Designing a nanobody against a polyhydroxyalkanoic acid system protein

How does a binder grip a surface where glycines, which have no side chain, sit among hydrophobic and charged residues? That is the problem at this site, made mostly of beta strands, on a polyhydroxyalkanoic acid system protein from Planctomycetia. The binder is a 121-residue nanobody. All structures and changes in binding here come from computation, not measurement.

Target sequence: MPGFLTAVDHSLGQAEAQARVSTFLDQVQKQYQDMVSSWSGEWEENELNFELIAMNMKVTGVLEVTEDAVLVGGKIPFAMMMFKGRMENTMREELRKLLA

Starting nanobody: QVQLVESGGGSVQAGGSLRLSCAASGVTFLDLFMGWFRQAPGKQREFVAAINPDGDTPYYADSVKGRFTITRDNAKNTMYLQMDSLKPEDTAVYYCNAPGPDPNGMIKKYWGQGTQVTVSS

The two are predicted to dock like this:
Amino acid sequence: MPGFLTAVDHSLGQAEAQARVSTFLDQVQKQYQDMVSSWSGEWEENELNFELIAMNMKVTGVLEVTEDAVLVGGKIPFAMMMFKGRMENTMREELRKLLA
Amino acid sequence: QVQLVESGGGSVQAGGSLRLSCAASGVTFLDLFMGWFRQAPGKQREFVAAINPDGDTPYYADSVKGRFTITRDNAKNTMYLQMDSLKPEDTAVYYCNAPGPDPNGMIKKYWGQGTQVTVSS
């Protein structure tokens, strides 16, 4: 499965950034629940291990929140490879807005 | 299981260069991104750089952009951090980091023991 990676710097500190990310993910899950077959995400301290299944497509990865950055990377189905760049750019822009 | 071992640290004068290496074993986690972090005494660990498995998409913290270069040699299962134009504020313990499966198949973060970099003014 092809990989994806994006990272965004911030100046919020880990606790505030993690709270914003957690709230954002809850909102996205509720907003798109009709399109998502399965979502799981387990926080271990500052790291979120996630799996998303939507429309019979599986995305897995890790999101890490540090004092000065949020990193997200993982694997997507080969069928989604043409959307990889757009997905990475969209995630980066949303994270920049969230962490500003 | 997954092991990460850093090397290449040391002491250097400001303006100097060092090259860090991170040798990885447990090849499954090499399907995901890897990264470098650093921690100065009394500070929280901070992000330095990350690179995707193919080695063609690096990301850098603003504080090191243009001075540091992350690369990856898949044949040697090793990641590198070339550090040029070093400054005293780069003094820290540098850690490599990668996610990988734990014995139960869940994703877990693995860290190396760290390598000390000291930059004197």

Numbering runs sequentially along each chain rather than by an antibody scheme. Every substitution is in the nanobody, and each candidate is compared with its parent sequence, the best design up to that point.

Claim: the candidate with Phe33 to Ile and Tyr59 to Leu binds about as well as the parent sequence. True or false?

Prediction: False; it binds far worse. In the parent, Phe33 in CDR1 rests on target Leu5 and Gly73. Tyr59 in CDR2 covers target Leu5, Thr6 and Ala7 and hydrogen bonds to the Leu5 backbone and Arg92. The replacements offer neither rings nor a hydroxyl, and the candidate has no reliable pose.

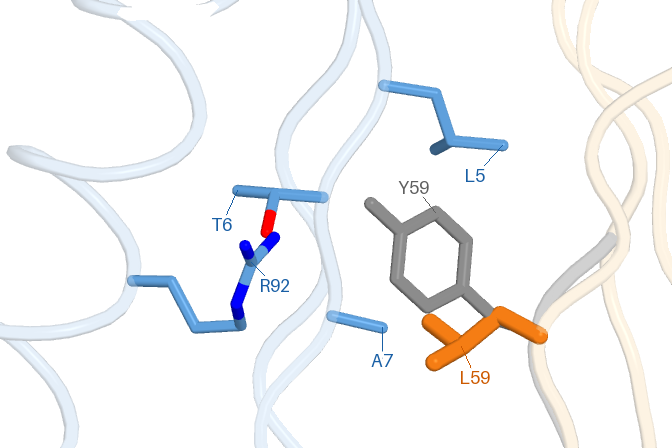
Tyr59 to Leu, laid onto the parent's pose near target Leu5, Thr6, Ala7 and Arg92, with the old side chain gray, the new one orange and the target blue. Here and below, any dashes link polar atoms that lie close in one sampled model; the text counts only contacts that most of the models share.

Does the candidate with Phe33 to Leu and Ile51 to Leu bind more tightly than the parent?

Prediction: No; binding is much weaker. Ile51 in CDR2 only grazes target Leu5, so losing the Phe33 ring is the likelier cause, though the binding mode is too uncertain to tell.

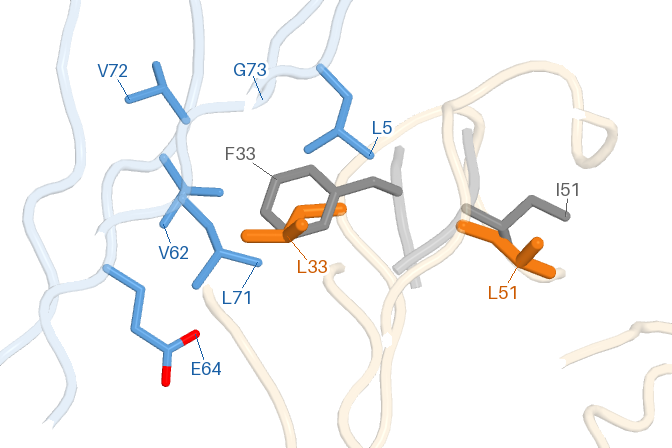
Phe33 to Leu and Ile51 to Leu near target Leu5, Val62, Leu71 and Gly73.

How does the candidate with Leu32 to Ile and Phe33 to Ile compare with the parent in affinity?

Prediction: It falls short. These CDR1 neighbors cover target Leu5 and the stretch from Gly73 to Lys75. Isoleucine branches close to the backbone and may lie less easily against a glycine-rich strand, but no dependable pose confirms this.

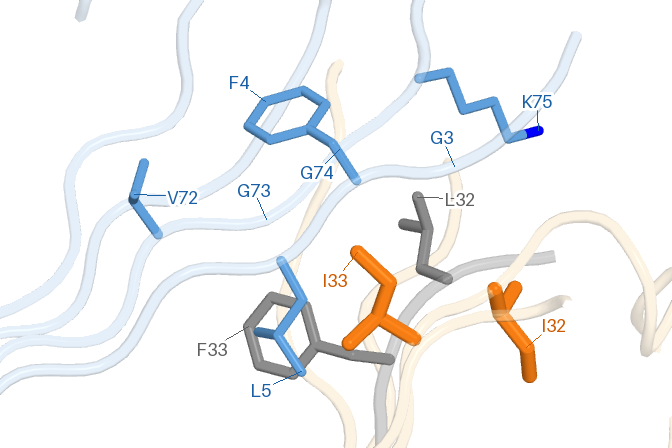
Leu32 to Ile and Phe33 to Ile near target Leu5, Gly73, Gly74 and Lys75.

True or false: Asp31 to Ile together with Ile107 to Leu would favor binding?

Prediction: False; the pair disfavors it. Asp31 in CDR1 forms a salt bridge with target Lys75, which isoleucine cannot do. Ile107 in CDR3 touches target Asn49 and Val62, with a backbone hydrogen bond to Asn49. Where the new side chains settle is unclear.

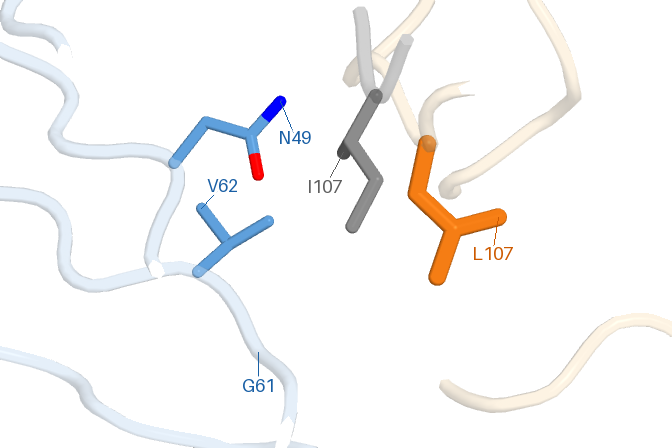
Ile107 to Leu, laid onto the parent's pose near target Asn49, Gly61 and Val62.

Claim: Phe33 to His with Ile107 to Ala leaves binding about the same. True or false?

Prediction: False; the candidate binds worse and cannot be placed with confidence. Histidine brings a smaller, more polar ring to target Leu5, while alanine has little to offer target Val62. Both plausibly weaken hydrophobic packing.

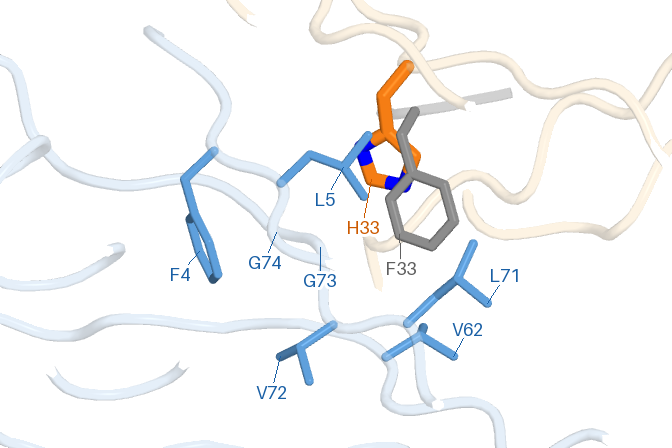
Phe33 to His near target Leu5, Val62, Leu71 and Gly73.

Does the candidate with Asn52 to Phe and Tyr59 to His hold the target more tightly?

Prediction: No; binding is weaker. Asn52 in CDR2 already touches target Leu5, so phenylalanine may crowd it, and histidine cannot reach as far as tyrosine's hydroxyl. With the pose unresolved, both explanations are tentative.

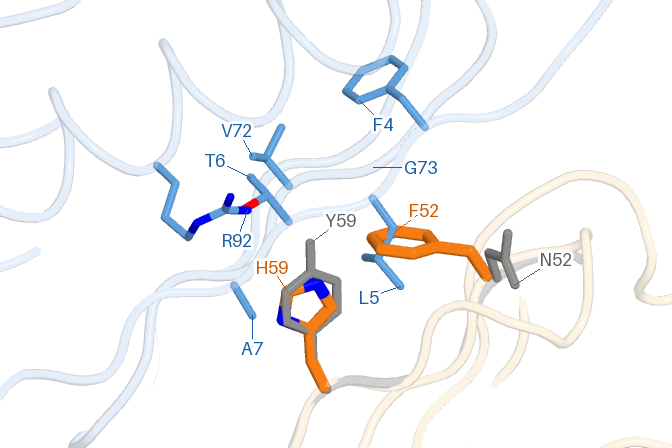
Asn52 to Phe and Tyr59 to His, laid onto the parent's pose near target Leu5, Thr6, Ala7 and Arg92.

How does the candidate with Asp54 to Ser and Ile107 to Leu measure up to the parent?

Prediction: It outperforms it and becomes the new parent sequence. Position 54 in CDR2 has no lasting target contact before or after, though serine removes a negative charge. Leu107 trades the contacts with target Asn49 and Val62 for Thr60, Gly61 and Gly74, where the missing glycine side chains may leave it room.

Elsewhere, binder Pro53 gains target Phe4, Met106 gains target Asn49, and Asp31 shifts its packing from target Lys75 to Met1. In the framework, Phe37 loses target Thr66, and Phe47 loses a backbone hydrogen bond to target Asp68. Leu107 fared worse when paired with Ile31, so its companion matters, and neither substitution can take sole credit.

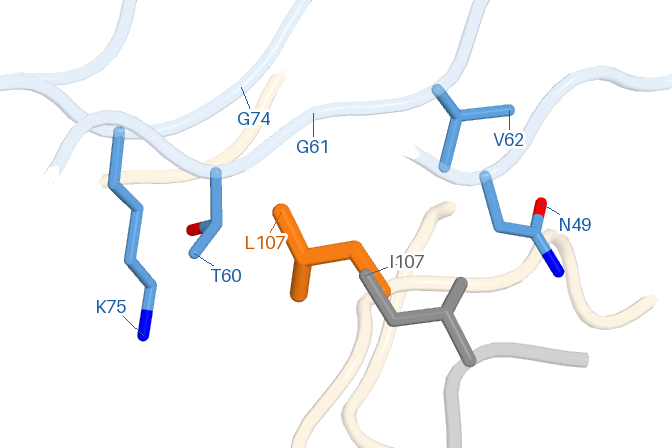
Ile107 to Leu among target Asn49, Thr60, Gly61, Val62 and Gly74.

True or false: Thr57 to Ser with Gly105 to Asp would strengthen binding?

Prediction: False; binding is far weaker, with no clear pose. Neither Thr57 in CDR2 nor Gly105 in CDR3 touches the target consistently, so contacts do not explain this. CDR3 may need a backbone shape that glycine adopts easily.

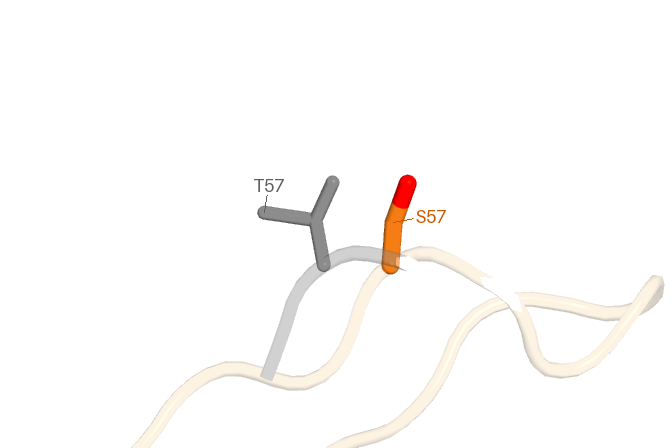
Thr57 to Ser, with no target residue close enough to draw.

Claim: the candidate with Leu32 to Ile and Gly105 to Asp roughly equals the parent. True or false?

Prediction: False; it binds much worse and finds no convincing position. Isoleucine reshapes the side chain lying against target Lys75, and aspartate again replaces the CDR3 glycine. Each has appeared in an earlier weaker candidate, so either could contribute.

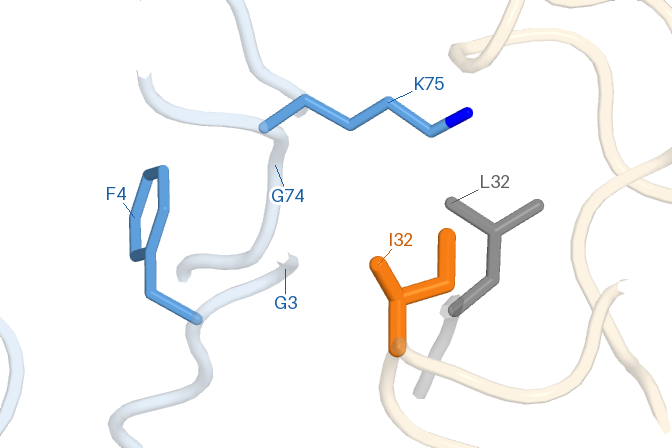
Leu32 to Ile near target Gly3, Phe4, Gly74 and Lys75.

Do Asn52 to Thr and Gly55 to Asp tighten binding?

Prediction: No; they weaken it greatly and leave the pose uncertain. Asn52 now only brushes target Leu5, and Gly55 has no steady contact. A disturbed CDR2 turn is a possible cause that the contacts cannot establish.

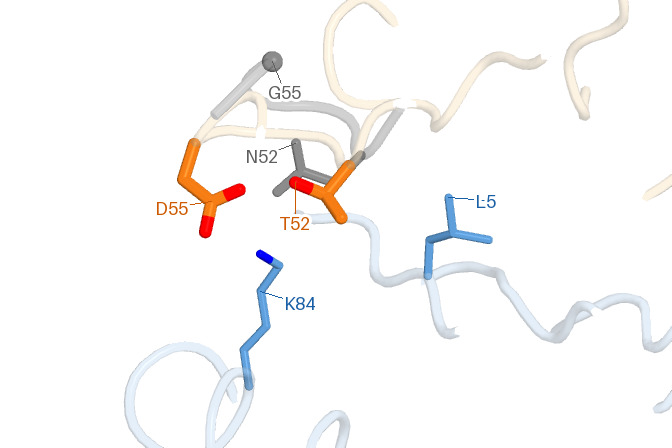
Asn52 to Thr and Gly55 to Asp, with target Leu5 and Lys84.

How does the candidate with Gly100 to Val and Lys108 to Tyr compare with the parent?

Prediction: It binds better, and both CDR3 substitutions carry forward into the parent sequence. Lys108 only skims target Glu47, Asn49 and Val62, whereas Tyr108 settles against Asn49, whose flat amide can suit an aromatic ring. Position 100 makes no stable contact either way, though valine may stiffen the loop. The gain comes despite binder Lys109 losing a backbone hydrogen bond to target Glu47, and it belongs to the pair.

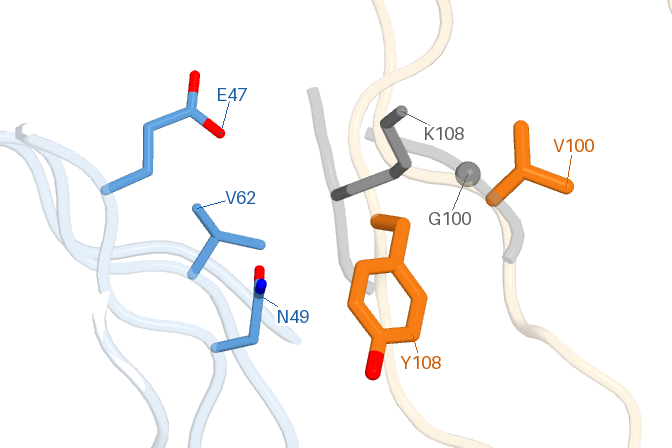
Gly100 to Val and Lys108 to Tyr, with target Glu47, Asn49 and Val62.

True or false: Phe33 to Ile with Lys109 to Tyr would favor binding?

Prediction: False; it strongly disfavors binding. Lys109 in CDR3 lies along target Glu47 and Val62 and forms a salt bridge with Glu64. Tyrosine brings no positive charge to this acidic patch, the ring at 33 is gone too, and no trustworthy pose emerges.

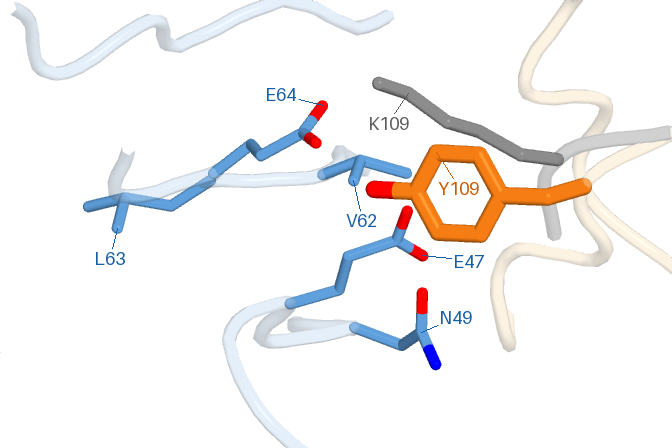
Lys109 to Tyr, laid onto the parent's pose near target Glu47, Val62 and Glu64.

Claim: Phe33 to Leu with Met106 to Phe makes little difference to binding. True or false?

Prediction: False; binding is far worse. Flexible Met106 fits against target Asn49 and Phe50, where a rigid ring might struggle. But the pose is in doubt, and losing Phe33 from target Leu5 and Gly73 could be enough by itself.

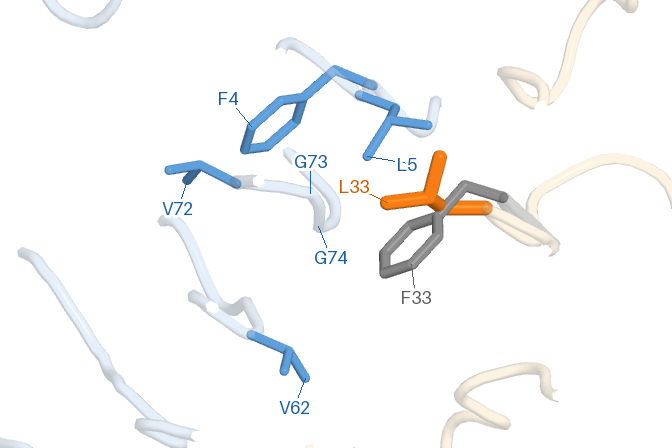
Phe33 to Leu, laid onto the parent's pose near target Leu5, Val62 and Gly73.

Does the candidate with Tyr59 to Ile and Gly105 to Leu bind more tightly?

Prediction: No; it binds much more weakly, in no definite arrangement. Isoleucine cannot make tyrosine's hydrogen bond to the target Leu5 backbone. Gly105 now just reaches target Thr60, and leucine, like aspartate, may restrict or crowd the loop.

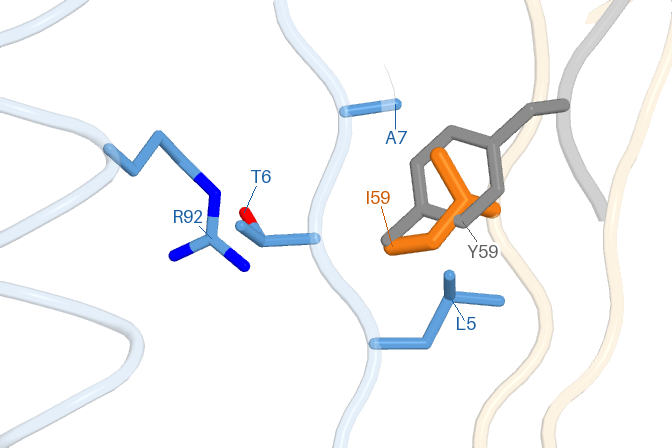
Tyr59 to Ile near target Leu5, Thr6, Ala7 and Arg92.

How does the candidate with Asp31 to Ile and Phe33 to Ile fare against the parent?

Prediction: It falls far short. Asp31 now rests on target Met1, which might seem a good neighbor for isoleucine. Any benefit may be outweighed by losing Phe33, although the candidate's own contacts cannot be trusted.

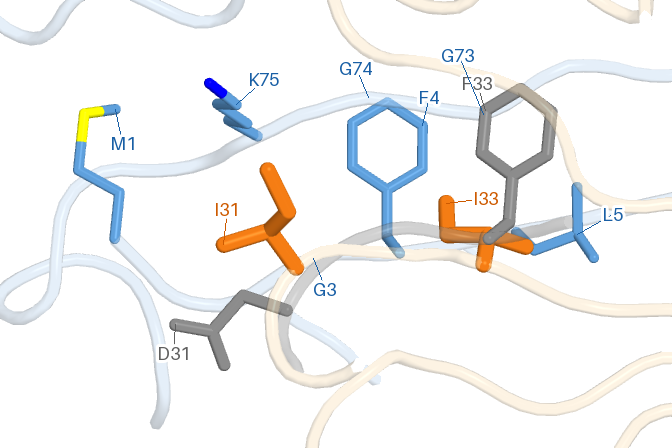
Asp31 to Ile and Phe33 to Ile near target Met1, Leu5, Gly73 and Lys75.

True or false: Met106 to Asn with Tyr108 to Lys would improve binding?

Prediction: False; binding drops sharply. Met106 packs against target Asn49 and Phe50, and Tyr108 against Asn49, but neither polar replacement keeps a steady contact. Binder Pro53 also loses target Phe4. This edge of the site seems to reward broad packing over added polarity.

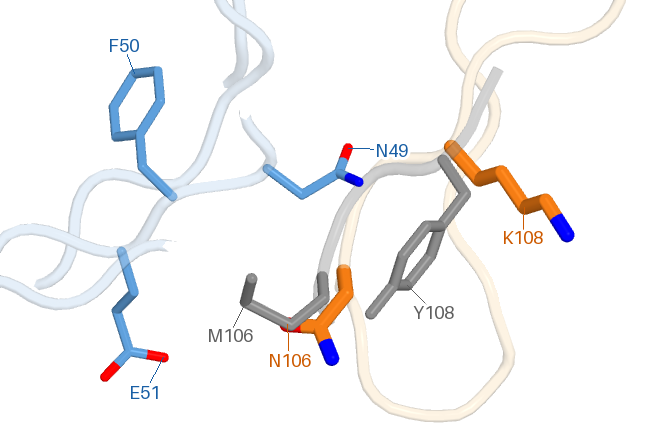
Met106 to Asn and Tyr108 to Lys near target Asn49, Phe50 and Glu51.

Claim: the candidate with Leu32 to Gly and Pro53 to Leu is about level with the parent. True or false?

Prediction: False; it binds worse. Gly32 gives up target Lys75 and scarcely reaches Gly74. Pro53 sits against target Gly3 and Phe4, while Leu53 only brushes Met1 and Gly3. Binder Asp31 moves from target Met1 to Lys75, and Leu107 loses target Gly61. Phe33 picks up target Val62 and Leu71, apparently without making up the loss.

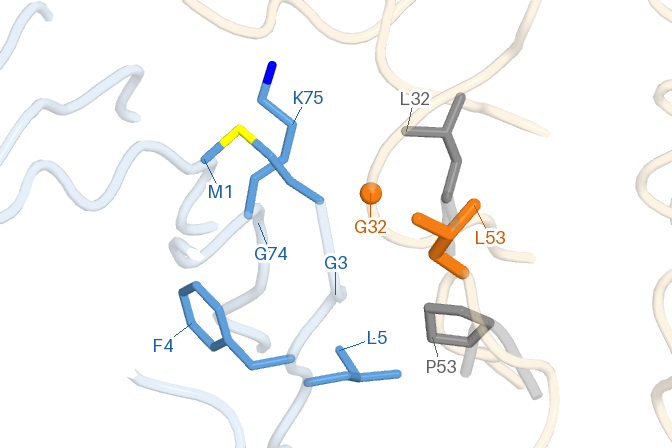
Leu32 to Gly and Pro53 to Leu near target Met1, Gly3, Phe4, Gly74 and Lys75.

Do Phe33 to Ile and Lys109 to Gln give tighter binding?

Prediction: No; binding is much weaker, and the pose is unreliable. Glutamine can hydrogen bond but cannot form a salt bridge with target Glu64. As with Tyr109, the accompanying loss of Phe33 obscures how much the charge matters.

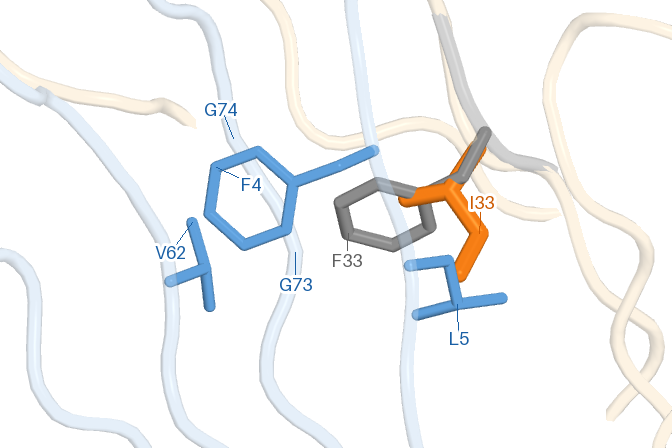
Phe33 to Ile, laid onto the parent's pose near target Leu5, Val62 and Gly73.

The best design overall carries Asp54 to Ser, Gly100 to Val, Ile107 to Leu and Lys108 to Tyr. It is predicted to bind far better than the starting nanobody, with moderate confidence in the modelled interface.

Final nanobody: QVQLVESGGGSVQAGGSLRLSCAASGVTFLDLFMGWFRQAPGKQREFVAAINPSGDTPYYADSVKGRFTITRDNAKNTMYLQMDSLKPEDTAVYYCNAPVPDPNGMLYKYWGQGTQVTVSS

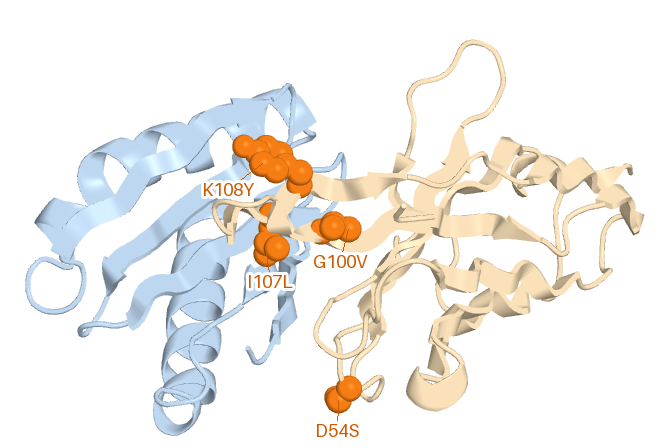
The final complex, with the target pale blue, the nanobody pale orange and side chains that differ from the start as orange spheres.

What does this target want? Substitutions always came in pairs, so each preference is an inference. The predictions most consistently favor Phe33 over target Leu5 and Gly73, and Tyr59 along target Leu5 to Ala7, hydrogen bonded to the backbone. Every candidate that replaces either with an aliphatic residue or histidine is predicted to bind worse. Beside them, Leu32 against target Lys75 and compact Pro53 against target Gly3 and Phe4 appear worth keeping.

In CDR3, the predictions favor hydrophobic Met106 on target Asn49 and Phe50, Leu107 over target Gly61 and Gly74, aromatic Tyr108 on target Asn49 and, more tentatively, positive Lys109 at target Glu64. Ser54 and Val100 accompany the gains without steady contacts of their own. The framework adds Phe37 on target Glu64, Phe47 on target Thr66 and Leu71, and a salt bridge from Lys65 to target Asp9, while binder Asp62 sits near the like charges of target Asp9 and Asp68. None of these framework positions was varied.

The predictions argue against giving up the rings at 33 and 59, making 106 and 108 more polar together, or replacing Gly105 and perhaps Gly55, which may shape their loops while making little or no contact with the target.